# Mutations in an antibody Fv modelled against an archaeal gingipain domain-containing protein

The target was a gingipain domain-containing protein from Archaea, possibly represented here by a single domain.

Target sequence: MYTKEEAKKVIEFALSMGGKTATVIIDDSLWPFKTEMTLTKCDPWWDSGGNLRTNPRYNIDWDTRDTTTGTILAMGSFDFNDLEDGAEKLARQINESKAYLFMGGVAVSSPCSTER

The site spanned several strands, their adjoining loops and a helix. The strands presented hydrophobic Met75 alongside charged Asp61, Arg65 and Asp79, while the helix presented Lys89, Arg92, Glu96 and Tyr100.

Starting Fv: VH: EVQLQQSGPELVQPGASVKISCKTSGYIFLSRFMHWVKQSHGKSLEWIGGIDPRDGETSYKQSFKDKATLTVDKSSSTAYMELNSLTSEDSAVYYCATHGLKYWGQGTLVTVSA VL: DILLTQSPAILSVSPGERVSFSCRASQSVLHNLHWFQQRINGSPRLLIEYADYSASGIPSRFSGSGSGTDFTLTINSVESEDIADYYCQQSFLAQWTFGSGTKLEIK

Predicted structure:
Amino acid sequence: MYTKEEAKKVIEFALSMGGKTATVIIDDSLWPFKTEMTLTKCDPWWDSGGNLRTNPRYNIDWDTRDTTTGTILAMGSFDFNDLEDGAEKLARQINESKAYLFMGGVAVSSPCSTER
Amino acid sequence: EVQLQQSGPELVQPGASVKISCKTSGYIFLSRFMHWVKQSHGKSLEWIGGIDPRDGETSYKQSFKDKATLTVDKSSSTAYMELNSLTSEDSAVYYCATHGLKYWGQGTLVTVSA
Amino acid sequence: DILLTQSPAILSVSPGERVSFSCRASQSVLHNLHWFQQRINGSPRLLIEYADYSASGIPSRFSGSGSGTDFTLTINSVESEDIADYYCQQSFLAQWTFGSGTKLEIK
């Protein structure tokens, strides 16, 4: 179970790296699967109506792969403004991306899957 | 600020191939997957696949695996989709999208004539 | 493939009314369900992501709810600019699919 507290620490770590974007591994606890995220600090921008948009402040793009084949198993993207909200969203999405282990054989590949 | 500018309409014959471009600006191209979506006339949307521009790794919807090829050009921040062996079933508007499916291109009409 | 069934195919309502759009998945997608608006001749516009998170810049009259197999998009006071087709889309794992759509007509 990937907790909100774990997600918060990873987001804080990514923010501390500096730069506009940071890419970090956020879960590799279930070999051979690895989940990676890219966090972006979003710049303010002017919409088509002439309004200054300062939200969202952050975006996360994440994916889960089988590290032995490179196969992409899950992908997600979401925006957030405050750290608590971002951590909650990330934790839920990462936990739900692991559902391939709980779907009665549909999402869980065979033990010897070599299919790409 | 995020903008996805697609190449113009294509009129092609059955059996041909077409390559659609999606030029991006306003975000860091390598930070996001690029996705492609088909919309046939009067029908719903179909996700075709996605590509990670960092390493070119793709995920395709199974029905499009042998129809579409996704690539990127990192130096021009441009994504491409090639459709092969065109039939009338491939006549549609094709979209690129990024940040998941948050930002969309304007669409590219592909018409496969007789 | 996970089939998303939207009902009804057409909704016809008056301005100011509350309207709800239904999306049913053929198997659980947990919270991995998103809602889009598409006006005539326009590109799809993300309204709601991950069942109940409003996308940035979306009017507060739009809200989403549900989990598992049954999902609802609600406009609590319809405006004339809301004339569009509405689609659900699931992102459960790497085999994404869209629903068939519901057309909103405003009287």
């Amino acid at each position: 179970m990937y907790t909100k507290e774990e997600a918060k620490k990873v987001i804080e770590f990514a923010l501390s790296m500096g730069g506009k974007t940071a890419t970090v591994i956020i879960d590799d606890s279930l070999w051979p699967f690895k989940t990676e995220m890219t966090l972006t600090k979003c710049d303010p921008w002017w919409d088509s109506g002439g309004n200054l948009r300062t939200n969202p402040r952050y975006n996360i793009d994440w994916d889960t792969r089988d590290t032995t084949t490179g196969t992409i198993l899950a992908m997600g993207s979401f925006d957030f403004n405050d750290l608590e909200d971002g951590a909650e969203k990330l934790a839920r999405q990462i936990n739900e991306s692991k559902a391939y282990l709980f779907m009665g054989g549909v999402a869980v590949s065979s033990p010897c899957s070599t299919e790409r | 600020e995020v903008q996805l500018q697609q190449s113009g309409p294509e009129l092609v014959q059955p059996g041909a191939s077409v390559k659609i471009s999606c030029k991006t600006s306003g975000y860091i191209f390598l930070s996001r997957f690029m996705h492609w979506v088909k919309q046939s006339h009067g029908k719903s949307l179909e996700w075709i696949g996605g590509i990670d521009p960092r390493d070119g790794e793709t995920s395709y919807k199974q029905s499009f695996k042998d129809k579409a090829t996704l690539t990127v050009d990192k130096s021009s921040s441009t994504a491409y989709m090639e459709l092969n062996s065109l039939t009338s079933e491939d006549s549609a508007v094709y979209y690129c999208a990024t940040h998941g499916l948050k930002y969309w291109g304007q669409g590219t009409l592909v018409t496969v004539s007789a | 493939d996970i089939l998303l069934t939207q009902s009804p195919a057409i909704l016809s309502v008056s301005p100011g009314e509350r309207v709800s759009f239904s999306c049913r998945a053929s198997q659980s997608v947990l919270h991995n369900l998103h809602w889009f608006q598409q006006r005539i001749n326009g590109s799809p516009r993300l309204l709601i992501e991950y069942a109940d998170y409003s996308a940035s810049g979306i009017p507060s009259r739009f809200s989403g709810s549900g989990s598992g197999t049954d999902f609802t998009l609600t406009i609590n006071s319809v405006e004339s600019e809301d004339i569009a087709d509405y689609y659900c889309q699931q992102s459960f794992l790497a085999q994404w699919t869209f629903g068939s759509g519901t057309k909103l007509e405003i009287k």

All structures and binding outcomes here were computed, not measured. Binder residues are marked HC (heavy chain) or LC (light chain), and unmarked residues belong to the target. Numbering is sequential along each chain. Each variant was built on and compared with the reference, the best design up to that point.

## 1. LC F92R + LC L93R

With LC F92R + LC L93R installed, the Fv was predicted to be a far inferior binder. In CDR-L3, LC Phe92 had rested against Ala99 and LC Leu93 against Tyr100. The variant could not be placed reliably, perhaps because adjacent positive charges suited this largely nonpolar patch poorly.

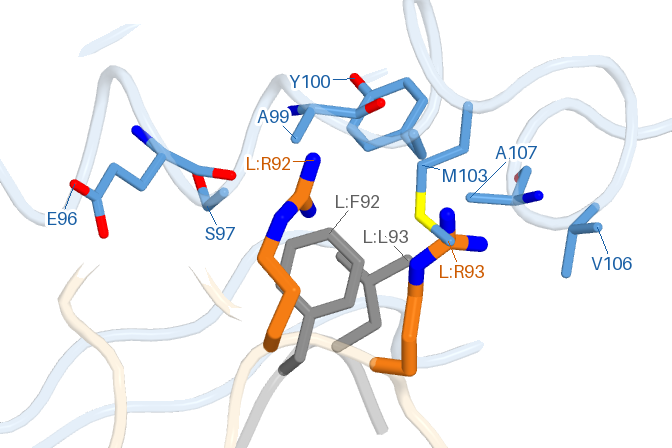
LC F92R + LC L93R overlaid on the reference pose near Ala99 and Tyr100, with old side chains gray, new ones orange and target residues blue. The close-ups each come from a single predicted structure, whose polar contacts are dashed; some don't hold up in repeat predictions, and the text doesn't count them.

## 2. HC S31R + LC Y53L

The HC S31R + LC Y53L variant was predicted to bind much worse. HC Ser31 had only grazed the strands, whereas LC Tyr53 had lain against Lys89 and Arg92, hydrogen-bonding to the latter. No dependable pose emerged, and either crowding by the arginine or loss of the aromatic ring could have been responsible.

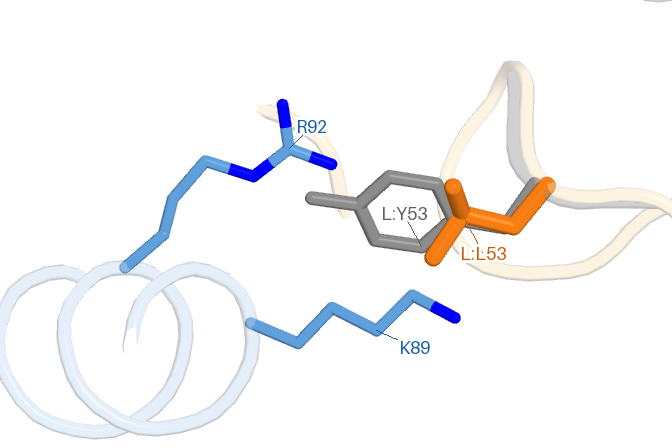
LC Y53L overlaid on the reference pose beside Lys89 and Arg92.

## 3. LC F92L + LC L93G

LC F92L + LC L93G appeared to improve predicted binding, and this variant became the reference. LC Leu92 packed against Tyr100 rather than Ala99, taking over the contact that LC Gly93 could barely maintain. Elsewhere, HC Arg32 gained a salt bridge to Asp61. Smaller residues may have let CDR-L3 settle more comfortably, although neither mutation was tested alone.

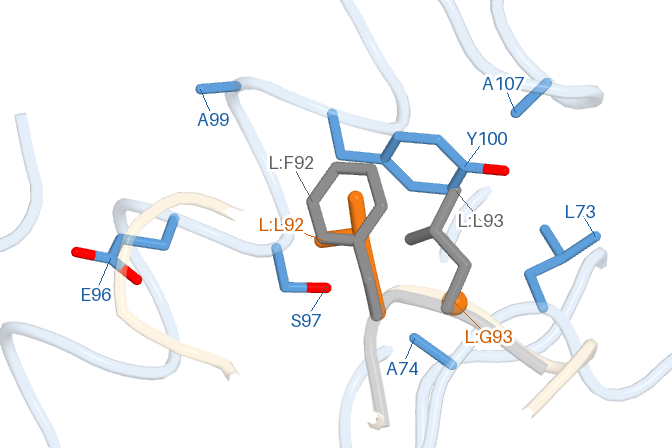
LC F92L + LC L93G near Leu73, Ala99 and Tyr100.

## 4. HC F33M + LC H31W

Carrying HC F33M + LC H31W, the Fv was expected to be a much poorer binder. HC Phe33 had covered Asp63, Ile72 and Met75, and LC His31 had contacted Arg92 and hydrogen-bonded to Glu96. The modelled pose became uncertain, possibly because flexible methionine and bulky tryptophan could not reproduce those fits.

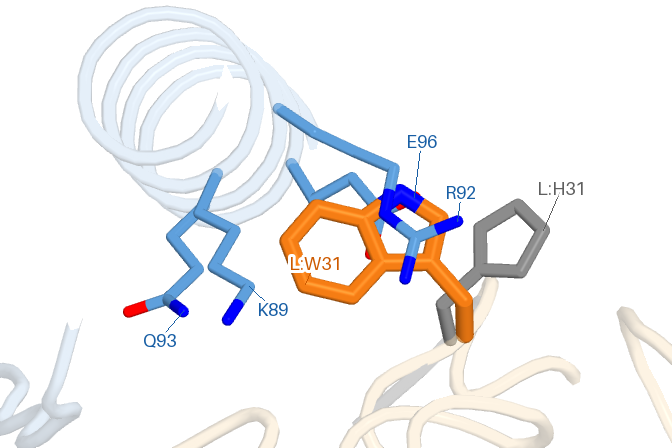
LC H31W overlaid on the reference pose near Arg92 and Glu96.

## 5. HC E57V + LC L30R

The HC E57V + LC L30R variant was computed to bind about as well as the reference. HC Val57 retained the glutamate's packing against Arg65 and Ile72. LC Arg30, like the leucine before it, touched Glu96 and formed no salt bridge despite its complementary charge.

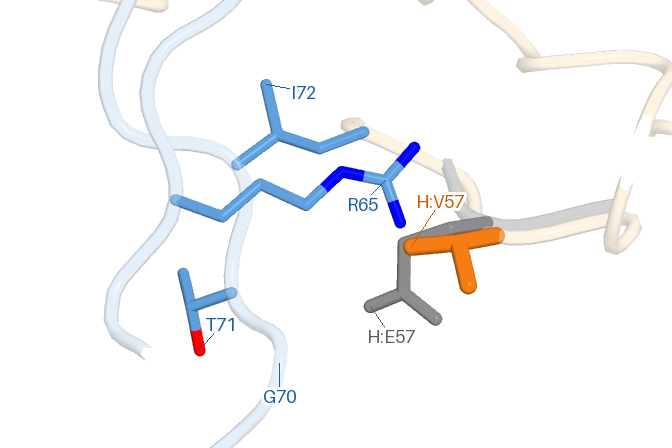
HC E57V beside Arg65 and Ile72.

## 6. HC S59Y + HC G100L

HC S59Y + HC G100L seemed to hurt predicted binding severely. HC Tyr59 reached beyond Ile72 to Met75, and HC Leu100 packed against Gly76 and Ser77 in place of the glycine's backbone hydrogen bond to Ser77. HC Trp47 lost Met75, and HC Phe33 lost its backbone hydrogen bond to Asp61. The added bulk may have displaced these neighbors.

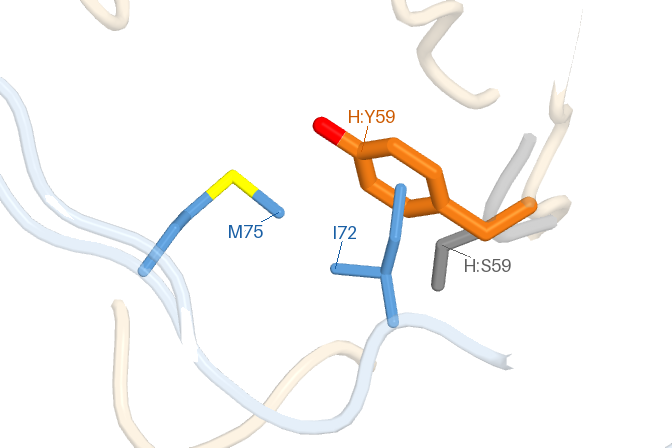
HC S59Y beside Ile72 and Met75.

## 7. HC E57D + LC Y53W

With HC E57D + LC Y53W in place, the Fv was modelled as an equivalent binder. HC Asp57 exchanged packing for a salt bridge to Arg65. LC Trp53 still lay against Lys89 and Arg92 but lacked the tyrosine's hydrogen bond, suggesting that an aromatic face could suffice there.

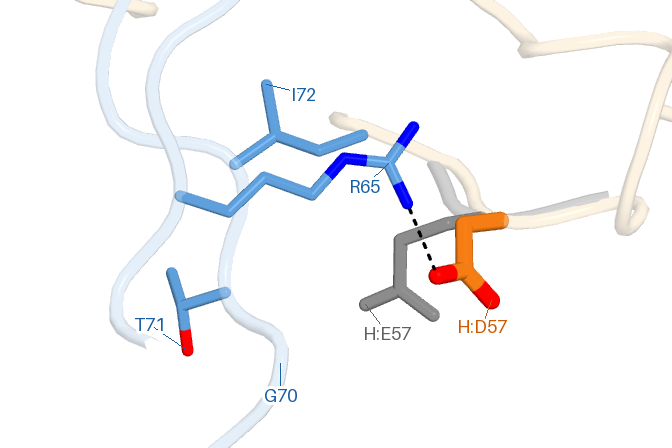
HC E57D near Arg65 and Ile72.

## 8. LC L92W + LC W96E

The LC L92W + LC W96E variant was expected to bind far worse. LC Leu92 had contacted Tyr100 and LC Trp96 had contacted Met75, but the variant had no trustworthy pose. Burying a carboxylate beside methionine would be costly, and the new tryptophan may also have crowded the helix.

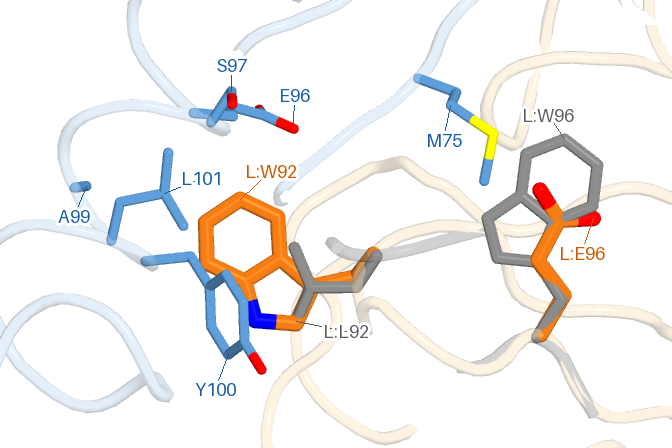
LC L92W + LC W96E overlaid on the reference pose near Met75 and Tyr100.

## 9. HC I28P + HC H99G

HC I28P + HC H99G appeared to help predicted binding, and both mutations were carried into a new reference. HC Pro28 kept the contacts with Lys20 and Thr21 and added Thr40, to which HC Ser31 now hydrogen-bonded. HC Gly99, like the histidine, scarcely met the target, and HC Arg32 lost its salt bridge to Asp61. Proline may have steadied CDR-H1, or glycine may have relieved crowding in CDR-H3.

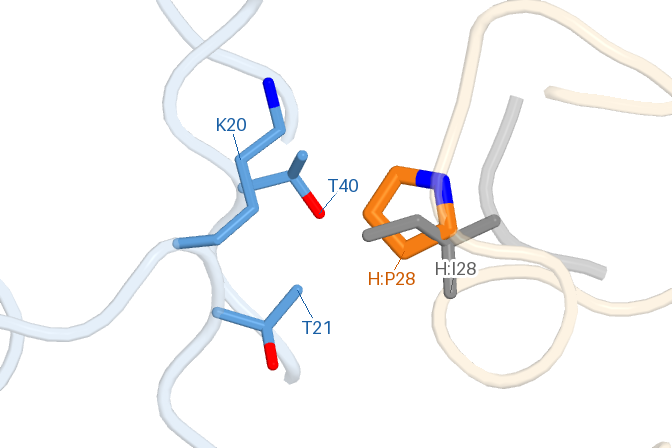
HC I28P beside Lys20, Thr21 and Thr40.

## 10. HC S59R + LC Y50A

With HC S59R + LC Y50A installed, the Fv was predicted to be a far weaker binder. HC Ser59 had sat against Ile72, while LC Tyr50 had linked strand and helix through hydrogen bonds to the Ser77 backbone and Gln93. No convincing pose remained. Alanine may have left a cavity, and arginine may have been too large beside Ile72.

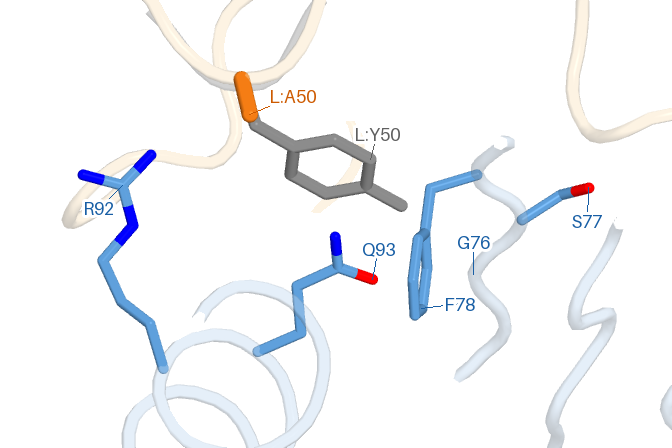
LC Y50A overlaid on the reference pose near Ser77, Arg92 and Gln93.

## 11. HC G100D + LC W96I

The HC G100D + LC W96I variant was predicted to bind worse. Where glycine had made little contact, HC Asp100 hydrogen-bonded to Asn59 but approached the like-charged Asp79. LC Ile96 still touched Met75, although HC Trp47 no longer did. Charge repulsion or looser packing around Met75 may have outweighed gains such as a salt bridge from LC Glu49 to Lys89.

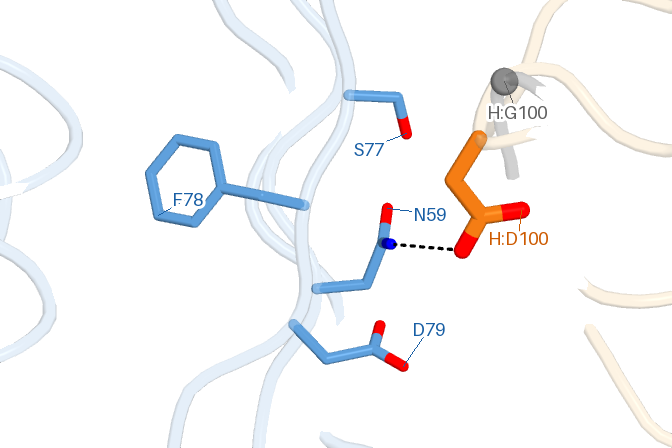
HC G100D near Asn59, Ser77 and Asp79.

## 12. HC E57N + LC Y50F

HC E57N + LC Y50F seemed neutral for predicted binding. HC Asn57 traded its packing for a hydrogen bond to the Gly70 backbone, and HC Tyr103 gained one to Asp79. LC Phe50 lost the tyrosine's hydrogen bonds to Ser77 and Gln93 but stayed against Gln93, so the hydroxyl appeared dispensable in this context.

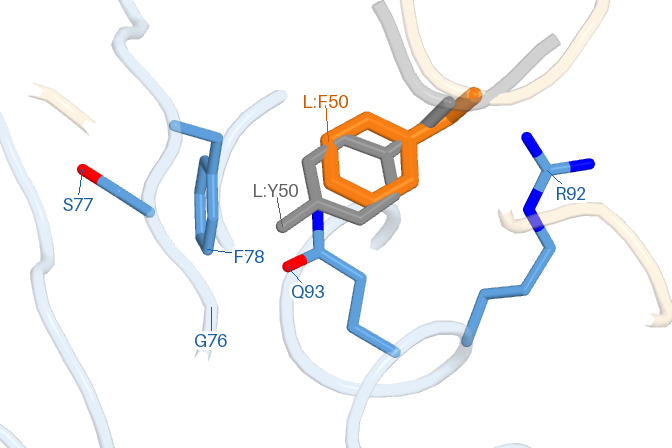
LC Y50F near Ser77, Arg92 and Gln93.

## 13. HC K102Y + LC Y53E

Bearing HC K102Y + LC Y53E, the Fv was expected to be a greatly inferior binder. The salt bridge from HC Lys102 to Asp79 disappeared, as did the packing of LC Tyr53 against Lys89 and Arg92. Neither replacement held a stable contact, even though glutamate complemented those basic residues in charge. Either loss could have explained the decline.

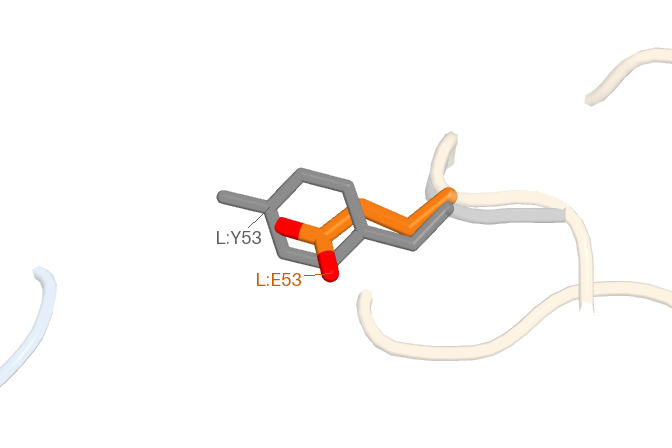
LC Y53E with the reference overlaid on the new pose, no target residue being close enough to draw.

## 14. HC R54T + HC E57D

The HC R54T + HC E57D variant was computed to bind about equally well. HC Thr54 gave up the arginine's salt bridges to Glu36 and Asp63 and its hydrogen bond to Thr38, while HC Asp57 again paired with Arg65. That pairing, together with relief of repulsion between HC Arg54 and Arg65, may have offset the losses.

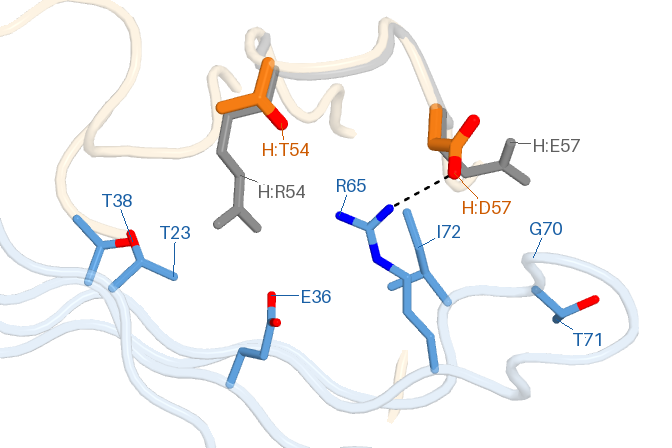
HC R54T + HC E57D near Glu36, Thr38 and Arg65.

## 15. LC Y50Q + LC S56T

LC Y50Q + LC S56T appeared to leave predicted binding unchanged. LC Gln50 lost the hydrogen bonds to Ser77 and Gln93 but kept the packing against Gln93 and the backbone bond to Arg92. LC Thr56 firmed up a marginal contact with Asn55. Filling the space beside Gln93 apparently did not require a ring.

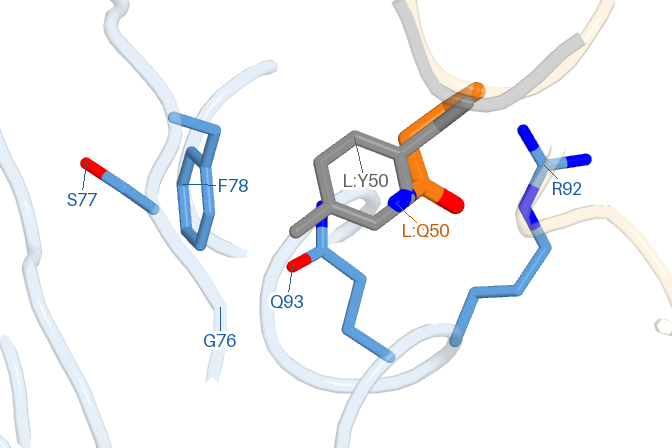
LC Y50Q near Ser77, Arg92 and Gln93.

## 16. LC L30Y + LC S56T

With LC L30Y + LC S56T introduced, the Fv was modelled as a comparable binder. LC Tyr30 extended past Glu96 to Ala99 and Tyr100, and LC Thr56 again met Asn55. LC Asn32 lost its hydrogen bond to Glu96, which may have cancelled the benefit of broader packing.

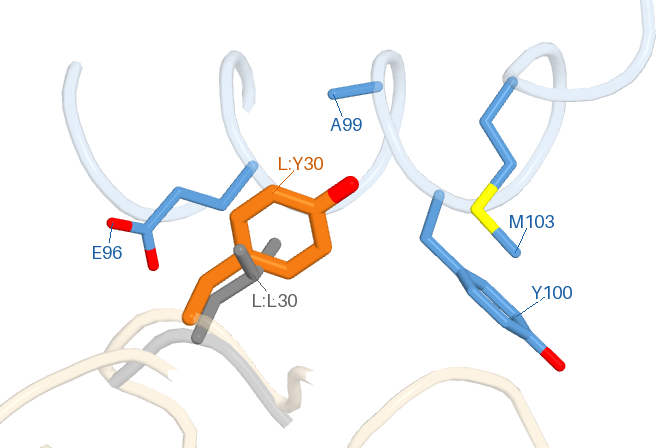
LC L30Y beside Glu96, Ala99 and Tyr100.

## 17. HC T58I + LC L92G

The HC T58I + LC L92G variant was expected to bind much like the reference. HC Ile58 only brushed Ile72, as the threonine had. LC Gly92 largely released Tyr100, and LC Asn32 lost its bond to Glu96, but LC Ile2 now packed against Tyr100 and may have compensated.

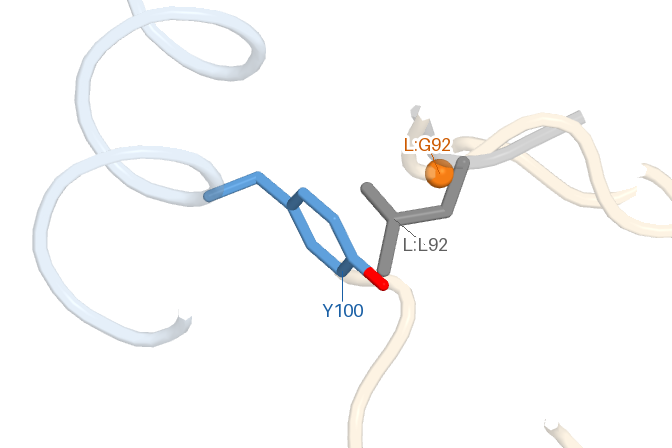
LC L92G beside Tyr100.

## Final design and target preferences

The best design combined LC F92L + LC L93G with HC I28P + HC H99G. It had a confidently modelled interface and was predicted to bind far better than the starting Fv.

Final Fv: VH: EVQLQQSGPELVQPGASVKISCKTSGYPFLSRFMHWVKQSHGKSLEWIGGIDPRDGETSYKQSFKDKATLTVDKSSSTAYMELNSLTSEDSAVYYCATGGLKYWGQGTLVTVSA VL: DILLTQSPAILSVSPGERVSFSCRASQSVLHNLHWFQQRINGSPRLLIEYADYSASGIPSRFSGSGSGTDFTLTINSVESEDIADYYCQQSLGAQWTFGSGTKLEIK

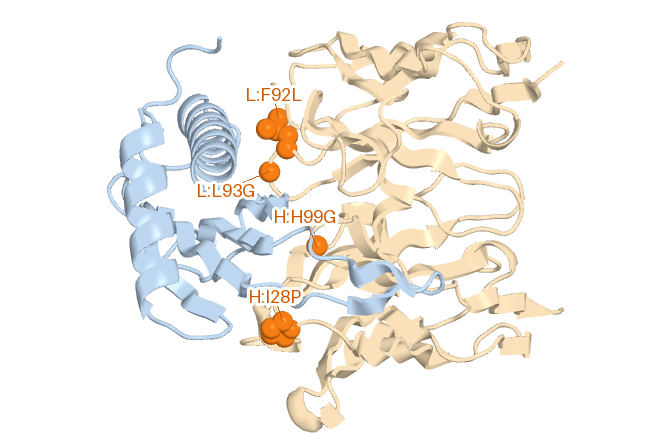
The final complex, with the target pale blue, the binder pale orange and side chains differing from the start as orange spheres.

The predictions favored a hydrophobic center around Met75, enclosed by HC Phe33, HC His35, HC Trp47 and LC Trp96. Along the helix, they favored an aromatic residue at LC 53 against Lys89 and Arg92, tyrosine, phenylalanine or glutamine at LC 50, and retention of LC His31 at Glu96. The salt bridge from HC Lys102 to Asp79 also appeared worth keeping. The gains came with compact, uncharged residues at LC 92 and LC 93, and with HC Pro28 and HC Gly99. HC 57 and LC 30 tolerated varied chemistry.

Because mutations came in pairs, individual assignments remained inferences. With that caveat, the predictions favored avoiding large side chains at HC 31 and HC 59, replacement of HC Gly100, and charges at LC 92, LC 93 or LC 96.